Side-chain recognition between an antibody Fv and an HNH endonuclease

The target was an HNH endonuclease from Sphingomonadales: MGAPVKHLRMKPKYSPVMNAAEKRHKAWIKSLACIGCGVVGRSDAHHTLLSVPGKRWRRDHEYLIPVCPDCHQGKNGIHGIGNELTWCERNNVDIRAASNLRAESIELGILTCLTA

The starting Fv, numbered sequentially along each chain: VH: QVQLLESGGKLVKPGGSLRLSCAASGFDISDYSMIWIRQAPGKGLEWISYITRFQGIKIYADSLMGRFTISRDNAKNSLYLQMNSLRTEDTAVYYCARIDTRPYNPRRRAHYFDHWGQGTLVTVSS VL: DIVMTQSPLSLPVTPGEPASISCRSSQSVDEDDPLNYLEWYLQKPGQSPQLLIYLISNRASGVPDRFSGSGSGTDFTLKISRVEAEDAGVYYCMQRFFITYTFGGGTKVEIK

Predicted structure:
């Protein structure tokens, strides 16, 4: 026992600092083609809440999908539509993509369970 | 009884196209990452492309310059390699292989080509 | 890009004698790097390659204990303590770094 009692505790609403494995995973995700449109060389790593277990307050650096700027911020993109699930349906993107890519990253040794 | 059988190799002229197949039996192809590796006559092994297990990410050796496409069809339990703009230096025996991974220790996973097909010969010649 | 250099290119061996094959990587990797995988494959005459050693020193299922792998950094070695006729073939090292694979040029082991 001995865990500190948090009687005043507002948890941060932002993602924690990335560890080395999470940085490798992000770099790998950014190297992939845009999952929405297939364009190569322009992907950024989008923190998704789709199929992310148990997290309510913050982005999980292990749950990322590759999206180009247009699919991320454009009017027909995730933020332009304002609904990630709707964007996935319109673009035939599997809502489990971040979870599948996380599992892939683990199998490839990019993201390991000891990296936290 | 894990088996992989490549087919479709034949003589093709430079600039031509060819599709290779790899039929899997004894396991479900959707449960494994799969890879193509080739061997030019009298030469060593060279990886070409693999497709990942969970999301089907396609990864290619830089030397292919976008001429080859890997794919799989889970319903047919088969892996494919579409080869376009063929060159004489693409002449080789083409192997498909299964990538197995297992936990090794908390920091590492074992990751290796545990089963290989018999290969199919592609000859690119005028 | 990583280049894997094997030596010797050809290794004639008398049955019962030891053999040693060297593999050198052009890029040094930390021994604790989770992305560094070094393997050995054997291609017997007329056959497809088969796995011998994974993660530098672990024998694959069914591989006799006369085969051993070792090394770190850039230098890796496969040893056969007593070569048998069935060990003839071409031996390849292979290193995975990140998401790419690189095979060595091969070492042909011939039984004298």
């Amino acid at each position: 026992m001995g865990a500190p009692v948090k009687h005043l505790r507002m948890k941060p609403k932002y993602s924690p600092v990335m560890n080395a494995a999470e940085k490798r995973h992000k770099a790998w995700i950014k190297s992939l083609a845009c999952i929405g449109c297939g364009v190569v060389g322009r992907s950024d790593a989008h923190h998704t809440l789709l199929s992310v277990p148990g997290k309510r307050w913050r982005r999980d650096h292990e749950y990322l999908i590759p999206v180009c700027p247009d699919c991320h911020q454009g009017k027909n993109g995730i933020h332009g539509i304002g609904n990630e699930l709707t964007w996935c349906e319109r673009n035939n993107v599997d809502i489990r993509a971040a979870s599948n890519l996380r599992a892939e990253s683990i199998e490839l040794g990019i993201l390991t369970c000891l990296t936290a | 009884q894990v088996q992989l059988l490549e087919s479709g190799g034949k003589l093709v002229k430079p600039g031509g196209s060819l599709r290779l197949s790899c039929a899997a039996s004894g396991f479900d192809i959707s449960d494994y990452s799969m890879i193509w590796i080739r061997q030019a006559p009298g030469k060593g092994l060279e990886w070409i492309s693999y497709i990942t297990r969970f999301q089907g990410i396609k990864i290619y050796a830089d030397s292919l310059m976008g001429r080859f496409t890997i794919s799989r069809d889970n319903a047919k339990n088969s892996l494919y390699l579409q080869m376009n703009s063929l060159r004489t230096e693409d002449t080789a025996v083409y192997y498909c292989a299964r990538i197995d991974t297992r936990p090794y220790n908390p920091r590492r996973r074992a990751h290796y080509f545990d089963h290989w097909g018999q290969g199919t010969l592609v000859t690119v010649s005028s | 890009d990583i280049v894997m250099t094997q030596s010797p290119l050809s290794l004639p061996v008398t049955p019962g004698e030891p053999a040693s094959i060297s593999c050198r990587s052009s890029q040094s990797v930390d021994e604790d790097d989770p992305l560094n995988y070094l393997e050995w494959y054997l291609q017997k005459p007329g056959q497809s390659p088969q796995l011998l050693i994974y993660l530098i020193s672990n024998r694959a299922s069914g591989v006799p204990d006369r085969f051993s792998g070792s090394g770190s950094g850039t230098d890796f070695t496969l040893k056969i303590s007593r070569v048998e006729a069935e060990d003839a073939g071409v031996y390849y090292c292979m290193q995975r770094f990140f998401i790419t694979y690189t095979f060595g040029g091969g070492t042909k082991v011939e039984i004298k």

All structures and effects on binding were computational predictions, not measurements.

The first candidate, VH T52→Y/VL I99→H, greatly compromised predicted affinity. In the parent, T52 hydrogen-bonded to target E104 and I99 rested on target W28. No reliable pose emerged for the candidate. Tyrosine may have been too bulky to replace threonine, though histidine could also have been responsible.

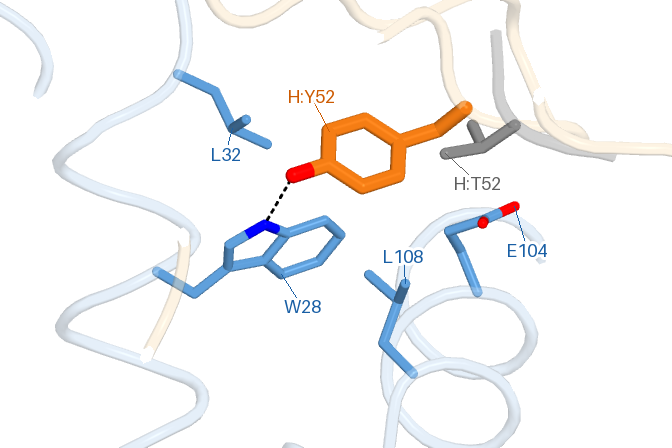
VH T52→Y near target W28, L32, E104 and L108, with the old side chain gray, the new one orange and target residues blue. Throughout, dashed lines are the polar contacts of just the one model drawn; only those that persist from model to model count as bonds in the text.

With VH R53→G/VH R107→L, predicted affinity fell sharply. R53 had formed a salt bridge with target E107 and a backbone hydrogen bond to E104, while R107 lay against target L114. Glycine removes the charge and loosens the backbone, either of which might explain the poorly defined complex.

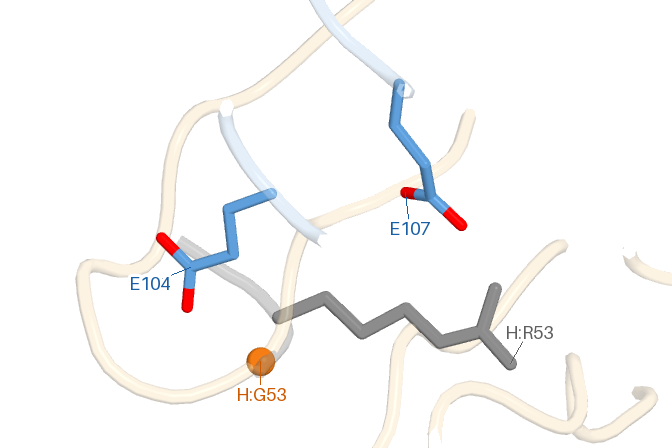
VH R53→G beside target E104 and E107.

The next candidate, VH R53→K/VL R96→D, was modelled as a far looser binder than the parent, with no dependable pose. Lysine kept the charge at 53. Aspartate, however, put a negative charge where R96 had hydrogen-bonded to the backbone of target L108, near an already acidic surface, and was plausibly the costlier edit.

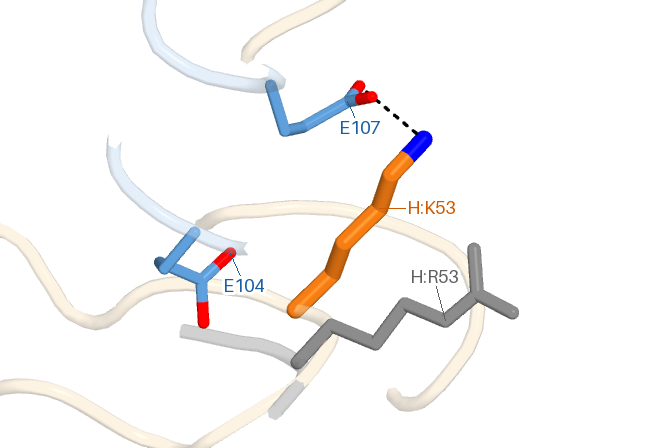
VH R53→K beside target E104 and E107.

The VH R53→Y/VL Y37→I pair severely weakened predicted binding and left the pose uncertain. Y37 had only grazed target L108 and G109, so suspicion fell on the loss of the R53 salt bridge, although Y37 might have helped to shape the binding loops.

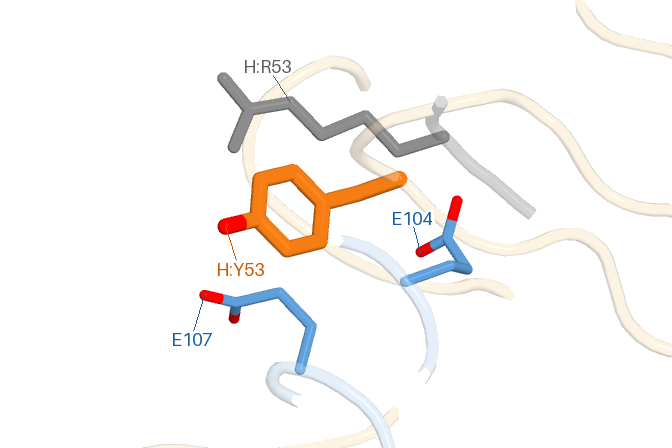
VH R53→Y beside target E104 and E107.

With VH Q55→R/VH P106→R, computed affinity dropped steeply. Q55 had fitted against target A97, N100 and L101, hydrogen-bonding to N100 and, through its backbone, to E104. P106 had merely brushed target C113 and L114. The candidate found no clear pose, perhaps because arginine overfilled the glutamine site or because CDR-H3 lost the stiffness of proline.

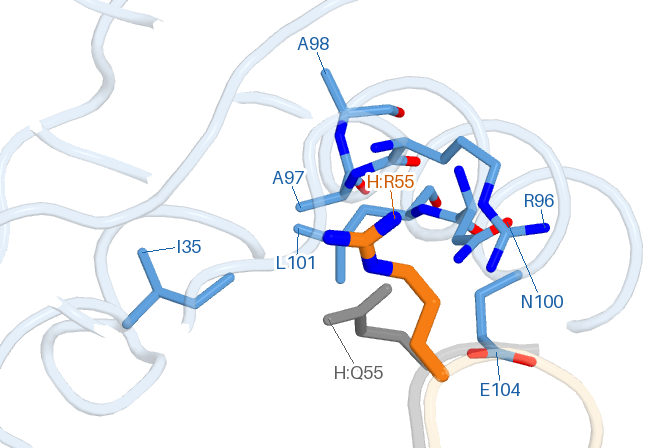
VH Q55→R laid onto the parent's pose, near target A97, N100, L101 and E104.

The candidate carrying VH H111→Y/VL F98→L was predicted to bind more tightly and became the parent. Y111 packed against target I106 and E107, where histidine had made little contact, while L98 gave up the phenylalanine's packing on target W28 and I110. The pose shifted: VH S33 and Y50 gained hydrogen bonds to target E107, and Y50 met L108, as VH R53 and Q55 each lost a hydrogen bond. Better pairing of the E107 carboxylate may have driven the gain, but neither edit could be credited alone.

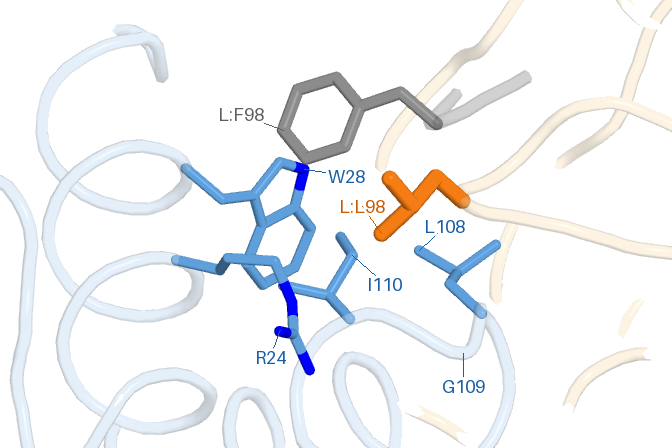
VL F98→L among target R24, W28, L108, G109 and I110.

The single edit VH S33→P greatly compromised predicted affinity. Serine had hydrogen-bonded to target E107, whereas proline has no donor and constrains the backbone. Either effect could explain why no convincing pose remained.

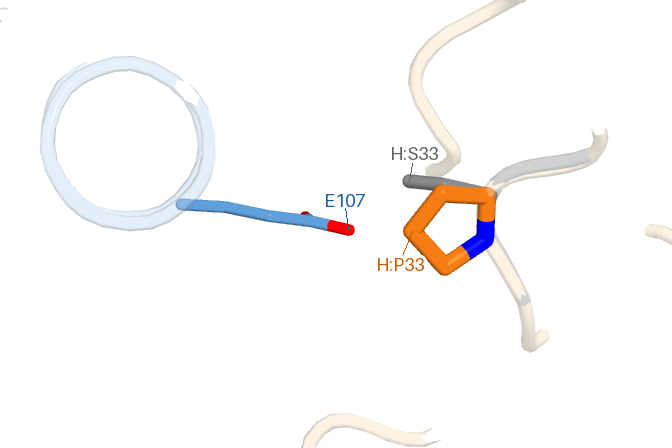
VH S33→P laid onto the parent's pose, beside target E107.

With VL E31→R, predicted affinity stayed about where it was, and the parent was retained. Neither side chain touched the target consistently, which probably explains why the charge reversal mattered so little. Nearby VL D33 gained a contact with target T112 without evident benefit.

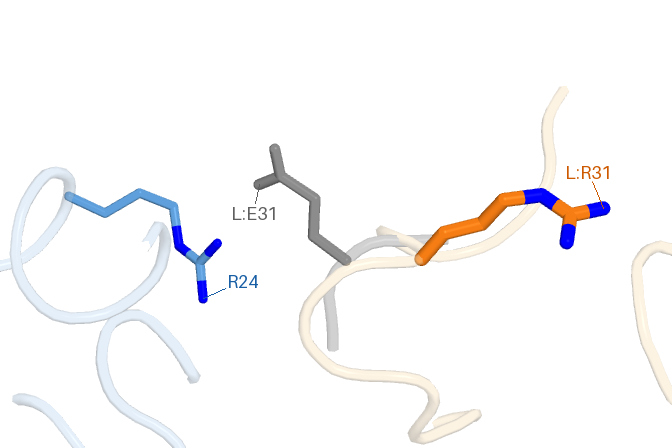
VL E31→R, shown with target R24.

VH R53→A, tested alone, gave a looser binder in the model. The salt bridge to target E107 disappeared, and alanine only skimmed E104. As the pose moved, VH Y50 lost its hydrogen bond to E107 and its packing on L108, while VH Q55 turned to target W28 and L32. Arginine therefore appeared to help hold this parent in register.

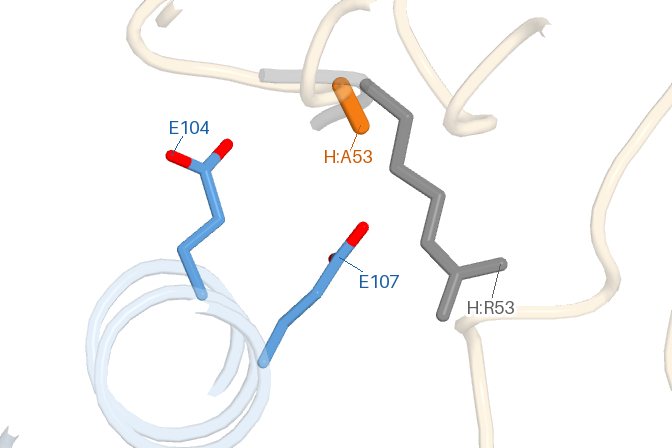
VH R53→A beside target E104 and E107.

The VH F54→Y edit boosted predicted affinity and was carried forward. Both rings lay against target N100, A103 and E104, with the same backbone hydrogen bond to E104. A hydroxyl may suit this partly polar helix face, but no new contact accounted for the gain.

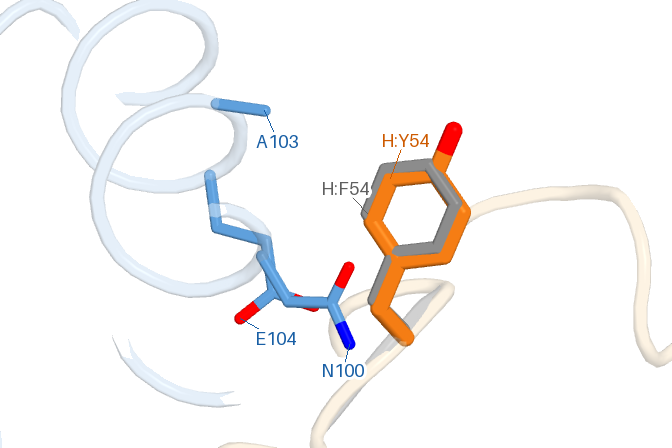
VH F54→Y against target N100, A103 and E104.

With VH Y111→F/VL R96→T, expected affinity fell a long way, and the pose became unreliable. In this parent both residues engaged target E107, Y111 by packing and R96 by a hydrogen bond to its backbone. Removing a hydroxyl and a long cationic side chain together may have left that acidic site poorly matched.

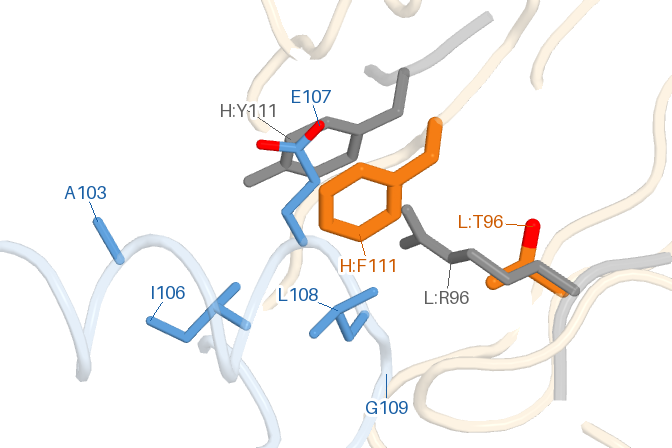
VH Y111→F/VL R96→T laid onto the parent's pose, near target I106, E107, L108 and G109.

The VH T52→D/VH I59→Y candidate was a far looser predicted binder, lacking a trustworthy pose. Aspartate replaced a hydrogen-bond partner of target E104 with a like charge, and tyrosine added bulk where I59 had rested on target L108. Repulsion and crowding were both plausible causes.

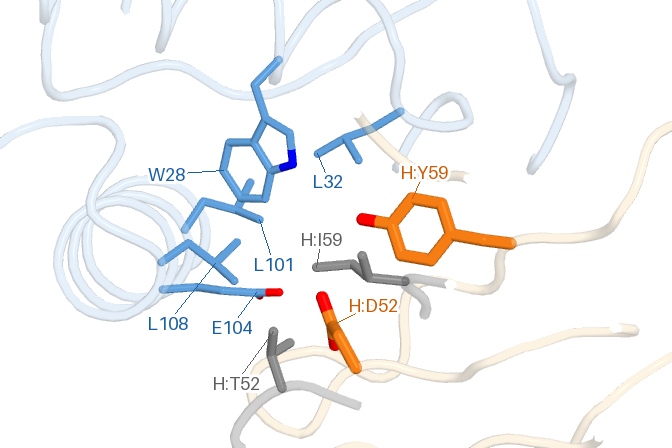
VH T52→D/VH I59→Y near target W28, L32, L101, E104 and L108.

The VH S33→V/VH R107→L pair cut predicted affinity sharply and yielded no settled pose. Valine, like proline, could not supply the serine's hydrogen bond to target E107. Yet leucine at 107, where arginine had met target L114, had now featured in two large losses and could not be cleared.

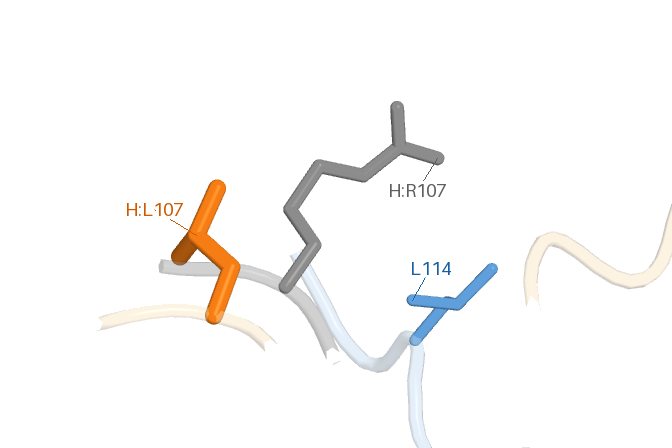
VH R107→L laid onto the parent's pose, beside target L114.

With VL L98→P/VL Y101→R, predicted affinity rose, and this candidate became the parent. Position 98 moved from target R24 to G109. R101 hydrogen-bonded to the backbone of target E107, where tyrosine had only brushed L108, and VL R96 added a bond to the backbone of I106. These residues end a target helix, where exposed carbonyls suit arginine donors, and proline may have steadied the loop presenting them. VL D33 also reached target T112. The gain came despite the loss of the VH R53 salt bridge and of VL I99 packing on target L108.

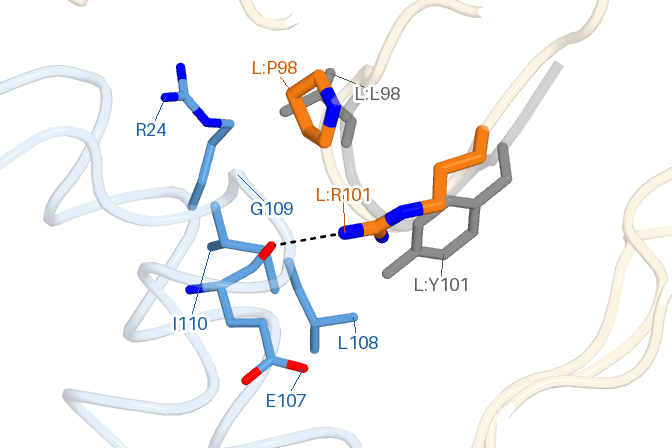
VL L98→P/VL Y101→R near target R24, E107, L108, G109 and I110.

The candidate with VH Y54→F/VL I99→M was computed to bind about as tightly as the parent and was not adopted. Phenylalanine kept the tyrosine's contacts. Methionine preserved the backbone hydrogen bond to target L108 and the packing on I110, and also reached W28. That contact may have offset the missing hydroxyl, or the hydroxyl may have mattered less in this parent.

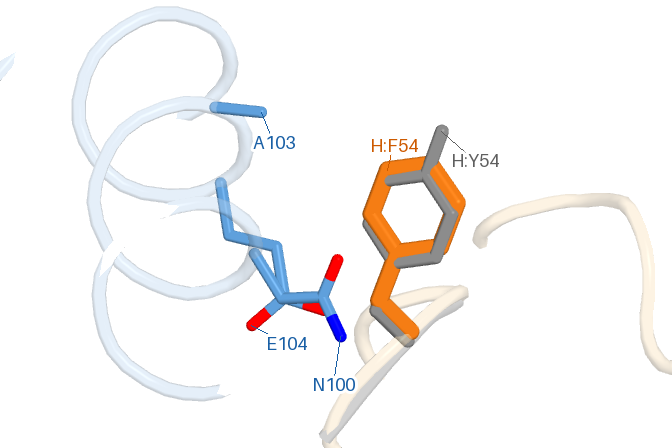
VH Y54→F against target N100, A103 and E104.

The VH R107→P/VL R96→L pair left predicted affinity essentially unchanged, so the parent stayed. Position 107 exchanged target A116 for C113. L96 lost the arginine's hydrogen bonds to the backbone of target I106 and E107 but packed on L108. Neither arginine was thus indispensable here, perhaps because VL R101 now offered a donor at the helix end.

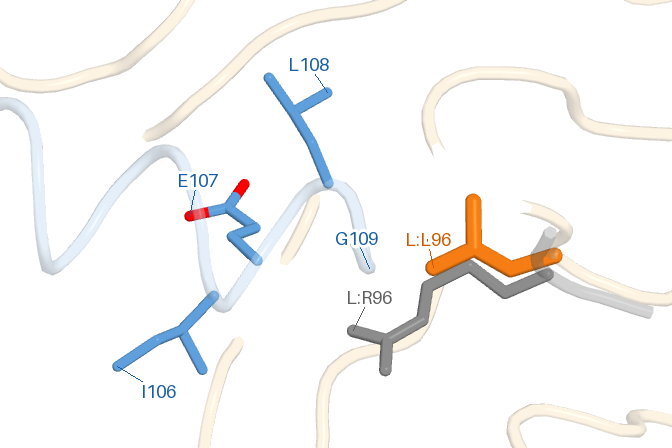
VL R96→L near target I106, E107, L108 and G109.

With VH T52→S/VH I57→L, predicted affinity fell steeply, although both edits were conservative. Serine still hydrogen-bonded to target E104. Leucine kept target W28 and touched E104, but lost the isoleucine's contacts with L32 and L101, and VH Y54 and Q55 both lost their backbone hydrogen bonds to E104. The β-branched side chains probably helped to seat CDR-H2, though their contributions were not separated.

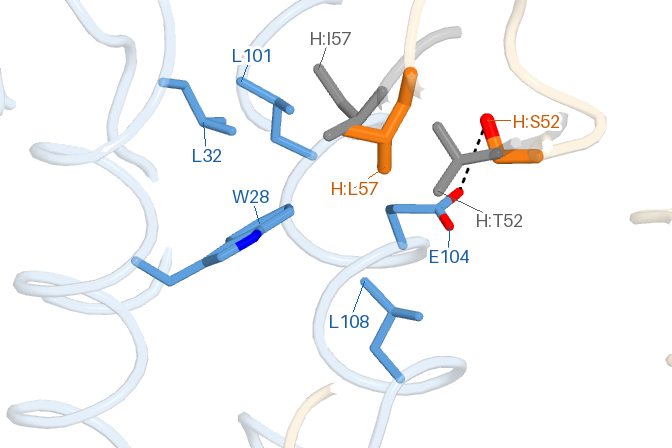
VH T52→S/VH I57→L near target W28, L32, L101, E104 and L108.

The best design was therefore the last parent, predicted to bind far more tightly than the start, with a confidently modelled interface. It carried VH F54→Y/VH H111→Y/VL F98→P/VL Y101→R: VH: QVQLLESGGKLVKPGGSLRLSCAASGFDISDYSMIWIRQAPGKGLEWISYITRYQGIKIYADSLMGRFTISRDNAKNSLYLQMNSLRTEDTAVYYCARIDTRPYNPRRRAYYFDHWGQGTLVTVSS VL: DIVMTQSPLSLPVTPGEPASISCRSSQSVDEDDPLNYLEWYLQKPGQSPQLLIYLISNRASGVPDRFSGSGSGTDFTLKISRVEAEDAGVYYCMQRFPITRTFGGGTKVEIK

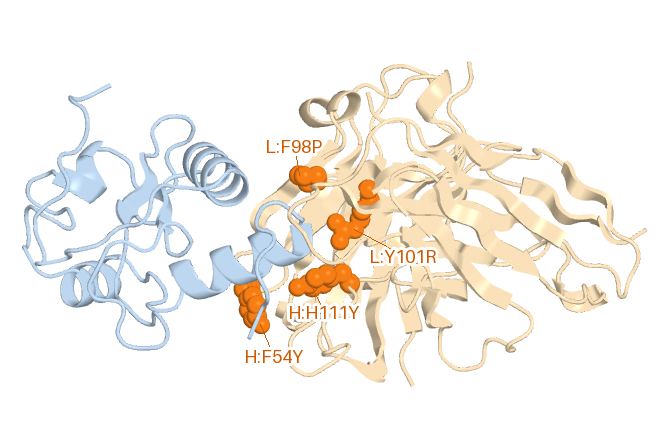
The final complex, with the target pale blue, the Fv pale orange and side chains that differ from the start as orange spheres.

The predictions favored a binder that surrounded two target glutamates with hydrogen-bond donors. Target E104 was held by the VH T52 hydroxyl and the backbone of VH Y54 and Q55, with an aromatic ring at 54 and the glutamine bonding to target N100. Target E107 was served by the hydroxyls of VH S33 and Y50 and the ring of VH Y111. Arginine was preferred at VH 53, although its salt bridge did not persist.

Beside these polar sites, the models favored branched aliphatic side chains: VH I57 on target W28, L32 and L101, VH I59 on L108, and VL I99 on I110, where methionine also appeared acceptable. At the end of the target helix they favored VL R101 together with P98. VL D30 paired with target R24 but was never varied, and VL 31 tolerated a charge reversal.

The changes to avoid, on these predictions, were removing the donor at VH 33, reshaping CDR-H2 at 52, 55, 57 or 59, and placing acidic residues near the target glutamates. Most of these cautions came from paired edits, so they identify sensitive regions more securely than single residues.